# Editing a minibinder against a CMD domain protein

The target is a CMD domain protein from Pseudomonadota.

Target sequence: MQSAESSDLIDTLLDLKPDSKTWQARQFREKVKNGTQASYEALFSPELHLPLKDRWLVALYASSLMKASELTAHYTEQALLAGIEEKLVHIVSEDHVEDIVKCELNSVLQFTKKLILDPIEGNEEALLTLKESGLSTQDVVVLGQLIGFLAYQIRLVAGLKAMRKLEDAA

Starting binder sequence: DDDDDDDDEDDEELDKFIDKNGKDPGGISKEQLKEWFRRLLRLFKLIRKVFDDLDRKEIKKWFKRHMKFFLGAAN

Predicted starting complex, target first:
């Protein structure tokens, strides 16, 4: 419980101990590990124009859609700490985003679902919807960066969990 | 306006860069990284098409930044 000096989110979420092979594999690739953490911190910076609450909800939605339980729990906690109502957190977690009345947030979350679940290139209509809902080019670039990072983070966590399970079973 | 069809060249450059320089981050294969970066490249090209005010240099800056943290930062 005293890993407070470690600021790495994934080590914390997966409870990776320094004497485990899984932790040591991450440490062997220290520049990648540090870059992943730095990208996480940059994408949730309060200084970005795309609202931080929207970004927490995007992260919650992406992780829940992919059934990434540790990340879903983390992003649920972050959304609640940011002051997002519990009702809205549940609406997003349960994939009821079509019920969201706020046009901008609805469009952002629909776009998130398309990119996380569907690799197709037919996202032009979703981008037009984002533009028409009022997002600037800067906001959409940040949103794309965030969704791309989340897709990576979700897969990385899944792979590290698999490594940890193999290590534990050996 | 003068470099309309660089997309296939960009894809090949990305794949070659990952093949030569990339180490997987542990838990993700090089093939998964290539697919992921190609999807992102396509997304940002669509953003450029729809929003008109994003130029090719901004797309390249974005890819440089993200490739750094996935590939262990070139330096």
């Amino acid at each position: 419980m005293q890993s407070a000096e470690s600021s790495d989110l994934i080590d914390t979420l997966l409870d990776l101990k320094p004497d485990s092979k899984t932790w040591q594999a991450r440490q062997f690739r220290e520049k990648v590990k540090n870059g992943t953490q730095a990208s996480y911190e940059a994408l949730f910076s309060p200084e970005l124009h795309l609202p931080l609450k929207d970004r927490w909800l995007v992260a919650l939605y992406a992780s829940s859609l992919m059934k990434a339980s540790e990340l879903t729990a983390h992003y649920t906690e972050q959304a609640l700490l940011a002051g997002i109502e519990e009702k809205l957190v549940h609406i997003v977690s349960e994939d009821h985003v079509e019920d969201i009345v706020k046009c901008e947030l609805n469009s952002v979350l629909q776009f998130t679902k398309k990119l996380i679940l569907d690799p197709i290139e037919g996202n032009e209509e979703a981008l037009l919807t984002l533009k028409e809902s009022g997002l600037s080019t800067q906001d959409v670039v940040v949103l794309g960066q965030l969704i791309g990072f989340l897709a990576y983070q979700i897969r990385l966590v899944a792979g590290l969990k698999a490594m940890r399970k193999l290590e534990d079973a050996a | 306006d003068d470099d309309d069809d660089d997309d296939d060249e960009d894809d090949e450059e990305l794949d070659k860069f990952i093949d030569k320089n990339g180490k997987d981050p542990g838990g993700i294969s090089k093939e998964q990284l290539k697919e992921w970066f190609r999807r992102l490249l396509r997304l940002f090209k669509l953003i450029r098409k729809v929003f008109d005010d994003l130029d090719r240099k901004e797309i390249k800056k974005w890819f440089k930044r993200h490739m750094k943290f996935f590939l262990g930062a070139a330096n």

Every structure and outcome here is computed, and none has been confirmed by experiment.

## L40K

In which direction does L40K push predicted binding?

Neither way to any notable degree, so the starting design remains the current lead. In the binder's second helix, L40 rests against the target's G148. Lysine instead lies against the target's Q145 and hydrogen-bonds to it. Its long carbon chain and polar tip may let it replace one modest contact with another.

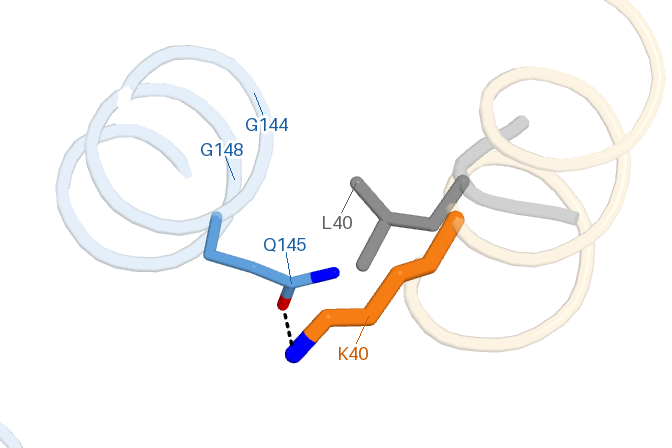
L40K beside the target's G144, Q145 and G148, with the old side chain in gray, the new one in orange and target residues in blue. Here and below, any dashes link polar atoms that lie close in one sampled model; some don't hold up in repeat predictions, and the text doesn't count them.

## G72V

What does G72V do to the modelled strength of the complex?

Nothing notable, and the edit is dropped. Glycine and valine alike only graze the target's K31 and V32 from the binder's tail. New hydrogen bonds link the backbones of binder F69 and target T36, and the backbone of binder F70 with target Y152, but bring no clear benefit.

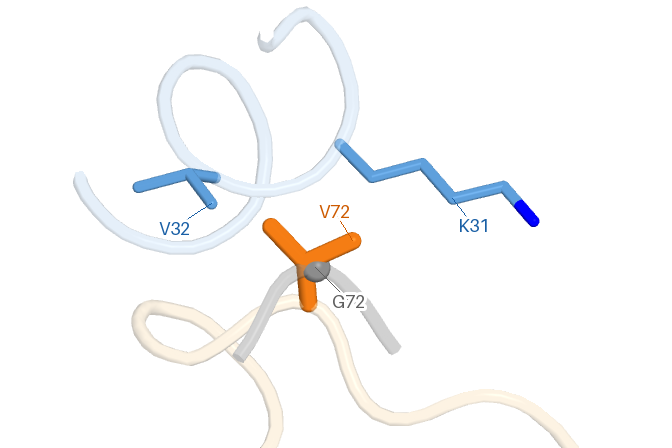
G72V with the target's K31 and V32.

## K49P

Is the K49P variant expected to keep, gain or lose binding to the target?

It is likely to lose binding, so the current lead stands. Binder K49, in the second helix, only brushes the target's E124, and with proline there the variant cannot be placed reliably on the target. Proline lacks a backbone amide hydrogen and restricts backbone angles, so it probably disturbs a helix that supplies much of the interface.

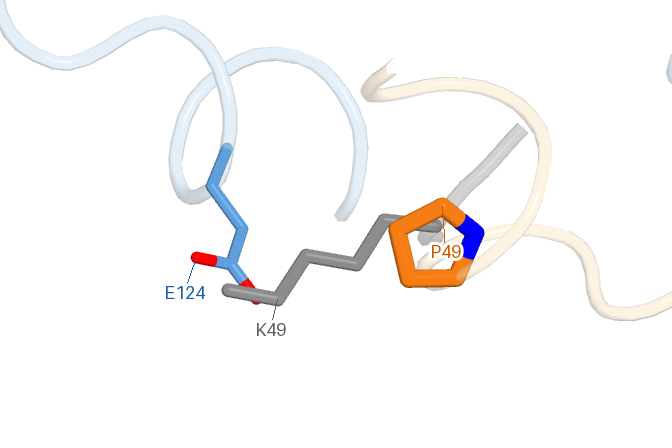
K49P with the target's E124.

## F70M

In the model, does the F70M variant hold onto the target as well as before?

Yes, about as well, and F70 stays. Both side chains reach from the binder's third helix to the target's Y152, although binder P25 loses its contact with that tyrosine in the variant. Methionine is flexible and nonpolar, and its adequacy suggests that this spot does not require an aromatic ring.

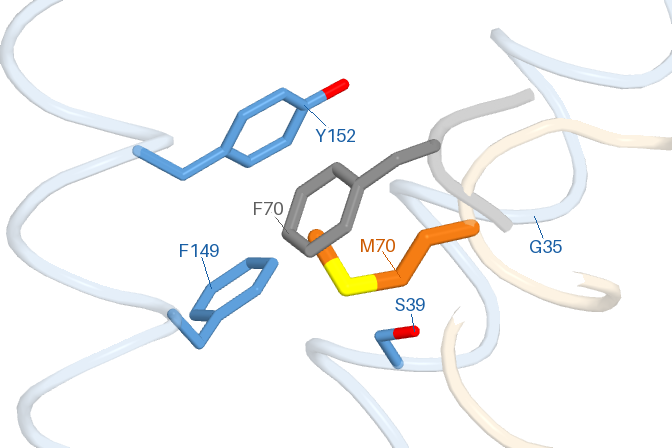
F70M with the target's G35, S39, F149 and Y152.

## N75Q

Would you expect N75Q to loosen this binder's hold on the target?

No, the predicted hold is essentially unchanged, and the edit is not kept. As the binder's last residue, asparagine just skims the target's K31, while the longer glutamine settles against it. A contact at a presumably mobile chain end may be worth little.

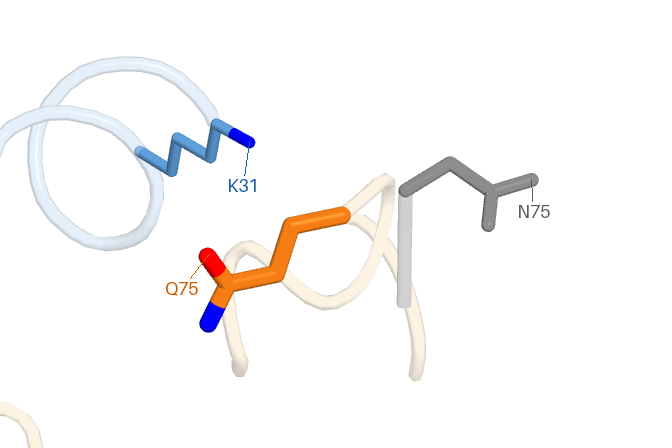
N75Q with the target's K31.

## D24A

How does D24A affect the computed favourability of binding?

Hardly at all, leaving the current lead in place. In the loop before the binder's second helix, D24 makes a salt bridge and a backbone hydrogen bond with the target's R29. Alanine keeps only the hydrogen bond, and binder L40 also slips away from the target's G148. The charge pair appears dispensable in this design.

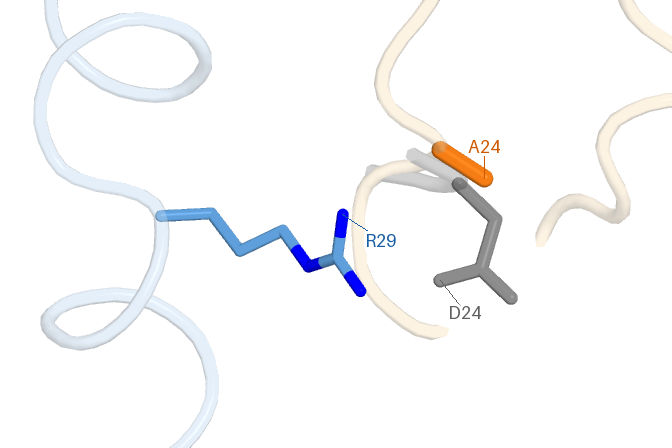
D24A with the target's R29.

## W62Q/F69K

Which way does W62Q/F69K move predicted binding?

Upward, and this variant becomes the current lead. Both edits lie in the binder's third helix. W62 covers the target's V141 and Q145, whereas glutamine only grazes V141. F69 lightly touches the target's G35, T36 and S39, and lysine is similarly loose beside G35, A38 and S39.

Elsewhere, binder K23 gains contact with the target's F28 and R29, while binder L40 loses contact with G148. Replacing two bulky aromatics with flexible polar residues may let the binder seat itself differently. Because the edits arrive together, neither can be credited alone.

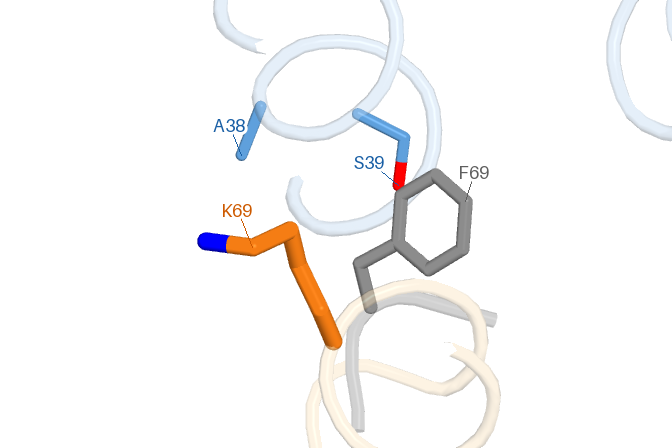
F69K with the target's A38 and S39, the old binder laid onto the new pose.

## D24G

What effect does D24G have on the predicted strength of the complex?

It weakens it, so D24 stays. Glycine preserves the backbone hydrogen bond to the target's R29 but not the salt bridge, and binder K23 leaves the target's F28. Alanine gives up the same salt bridge at no clear cost, so glycine's flexibility may be the trouble. The comparison is imperfect, since D24A is made in the starting design.

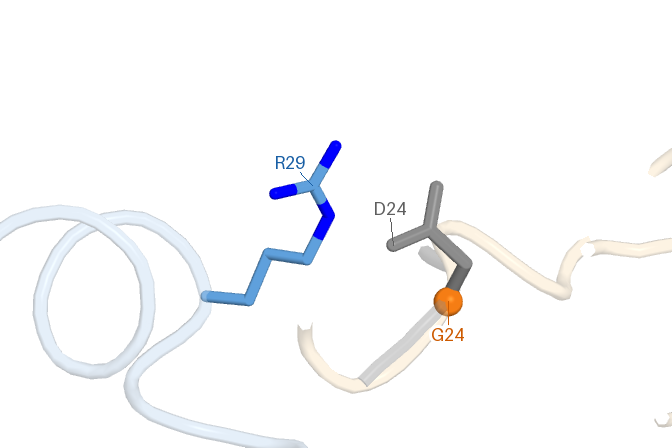
D24G with the target's R29.

## F51L

Should the F51L variant be expected to keep, gain or lose binding?

It is predicted to lose binding and is set aside. At the end of the binder's second helix, F51 lies across the target's K131, S136, T137 and V140. Leucine reaches all of these but S136. Binder F44 also loses contact with the target's V141, and binder V50 loses its backbone hydrogen bond to K131.

A new salt bridge from binder D53 to K131 does not make up the difference. The broad phenyl ring probably fills this site better and steadies the neighbouring contacts.

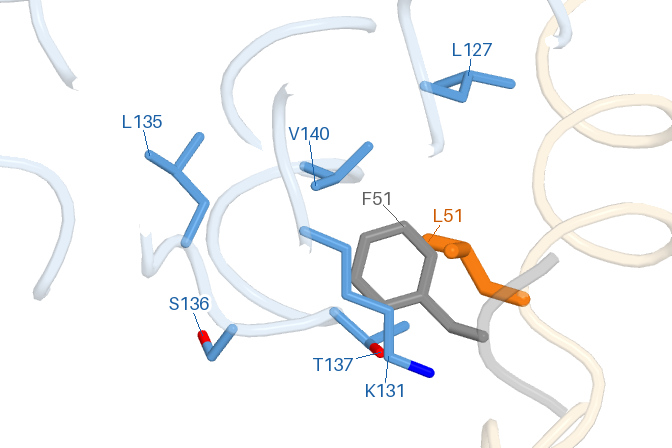
F51L with the target's L127, K131, L135, S136, T137 and V140.

## H66F

Is the H66F variant predicted to grip the target as well as the current lead does?

Yes, and better still, so H66F is carried forward. Histidine and phenylalanine both lean on the target's Q145 from the binder's third helix. With no change of partner, the contacts do not explain the gain. One possibility is that a nonpolar ring is easier to bury here than histidine, whose nitrogens favour water or hydrogen-bond partners.

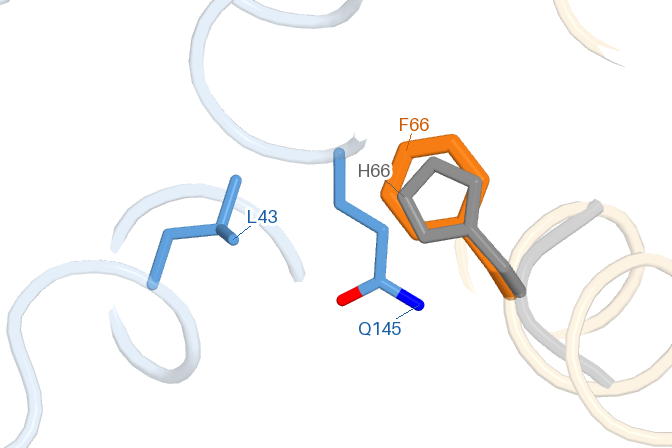
H66F with the target's L43 and Q145.

## L40Q

Would you expect L40Q to loosen the binder's hold?

Yes, the predicted hold loosens sharply, and L40 stays. In the current lead, this second-helix leucine makes only glancing contact with the target's G144 and G148. The glutamine variant yields no trustworthy bound arrangement.

Such light contacts do not account for so large a loss. Glutamine's amide may be poorly satisfied beside two glycines, which offer no side-chain partners. Yet lysine is tolerated in the starting design, so polarity alone is not the answer, and side-chain reach or the intervening edits may matter.

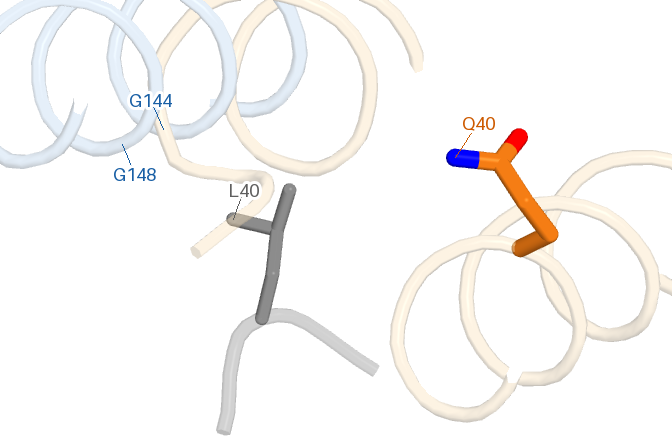
L40Q with the target's G144 and G148, the variant laid onto the earlier design's pose.

## D24Y

How is the modelled thermodynamic favourability of binding affected by D24Y?

It falls steeply, and the current lead is unchanged. Binder D24 nestles against the target's R29 and forms a salt bridge with it, while tyrosine retains only the backbone hydrogen bond. Binder F44 loses the target's V141, binder K69 shifts from A42 to S39, and binder I28 gains L156.

These distant changes suggest that the bulky ring shifts the whole binder. Taken with alanine and glycine, the result hints that this loop prefers a small side chain to a large one or none.

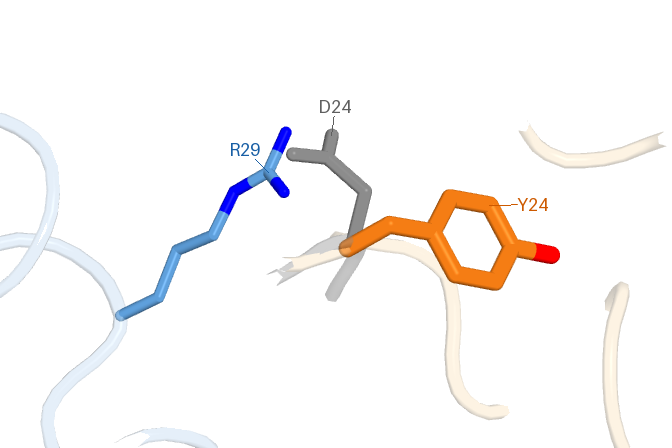
D24Y with the target's R29.

## G72F

In which direction does G72F push computed binding?

Far downward, so G72 is retained. This tail glycine skims the target's K31 and G35. Phenylalanine merely brushes K31, and binder K69 loses its contacts with the target's A38 and A42. The ring finds no real site of its own and may displace the end of the third helix. Valine's tolerance in the starting design suggests that size matters more than glycine itself.

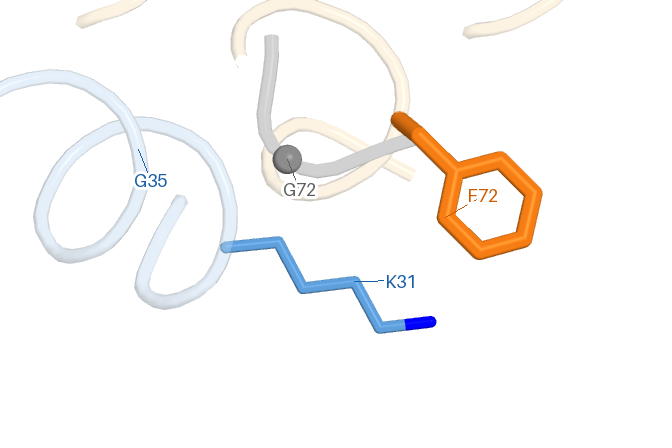
G72F with the target's K31 and G35.

## W36I

What does W36I do to the modelled strength of the complex?

It strengthens it, making this variant the current lead. In the binder's second helix, W36 presses against the target's G148 and Y152 and hydrogen-bonds to the G148 backbone. Isoleucine keeps only the Y152 contact. Around it, however, binder I28 gains the target's L156, binder R39 gains P119 and binder L40 gains G144.

The smaller nonpolar side chain may let the helix settle closer. The predicted gain comes even though binder K23 loses contact with the target's F28 and R29, and binder D24 loses its salt bridge.

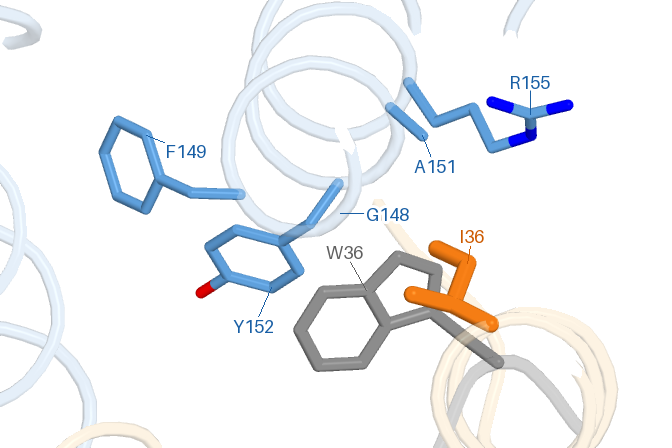
W36I with the target's G148, F149, A151, Y152 and R155.

## F70L

Is the F70L variant expected to keep, gain or lose binding to the target?

It is likely to gain binding, and the edit is kept. From the binder's third helix, leucine meets the same target residues as phenylalanine, F149 and Y152. Binder F66 now also reaches F149, and binder K23 and P25 come to rest against the target's R29.

A compact, branched side chain may leave its neighbours room to fit. Methionine's neutral result in the starting design agrees that no ring is needed, though it shows that removing the ring does not always help.

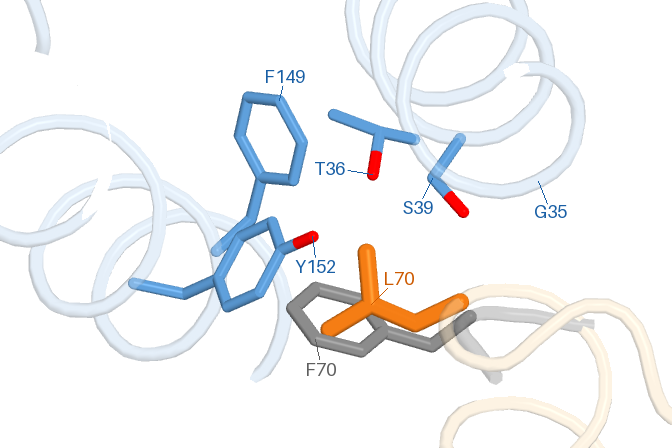
F70L with the target's G35, T36, S39, F149 and Y152.

## What this target wants from a binder

The best design overall carries W36I/W62Q/H66F/F69K/F70L. Its predicted binding is far better than that of the start, and its interface is modelled with confidence.

Final binder sequence: DDDDDDDDEDDEELDKFIDKNGKDPGGISKEQLKEIFRRLLRLFKLIRKVFDDLDRKEIKKQFKRFMKKLLGAAN

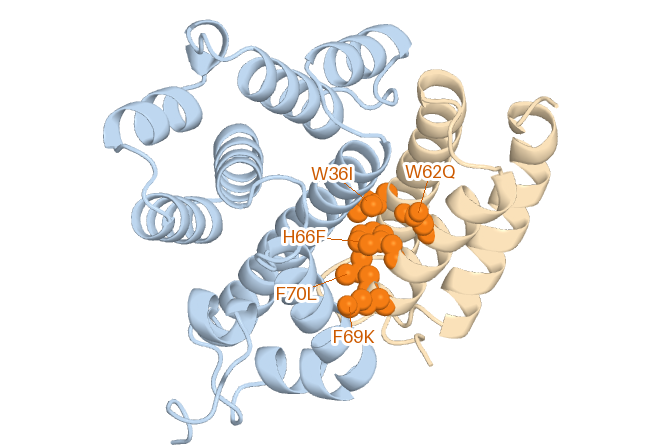
The whole final complex, with the target in pale blue, the binder in pale orange and the side chains that differ from the start as orange spheres.

The predictions favour a largely nonpolar face on the binder's second helix. Binder L43, F44, L46, I47 and V50 cover a target surface that includes F111, L127, L128, V140 and V141, although none of the five is varied here. Binder position 51 does better with phenylalanine than leucine beside the target's K131 and V140, and position 40 is safest as leucine near G144.

Around the target's Y152, the predictions favour medium-sized aliphatic residues, with binder I36 and L70 joining I28 and L33. A nonpolar ring suits binder position 66, against the target's Q145 and F149. Polar Q62 and K69 are supported only as a pair, with Q62 ultimately hydrogen-bonding to the target's Q138 and K69 lying along A38 and S39.

Polar contacts complete the modelled interface. Binder K49 pairs with the target's E124, binder D53 hydrogen-bonds to T137, and the binder's backbone at N21 and K23 bonds to R29.

The predictions argue against proline at binder position 49, glutamine at 40, glycine or tyrosine at 24, and a large ring at 72. Overall, they favour side chains sized to let their neighbours fit, even at the price of an individual hydrogen bond or salt bridge.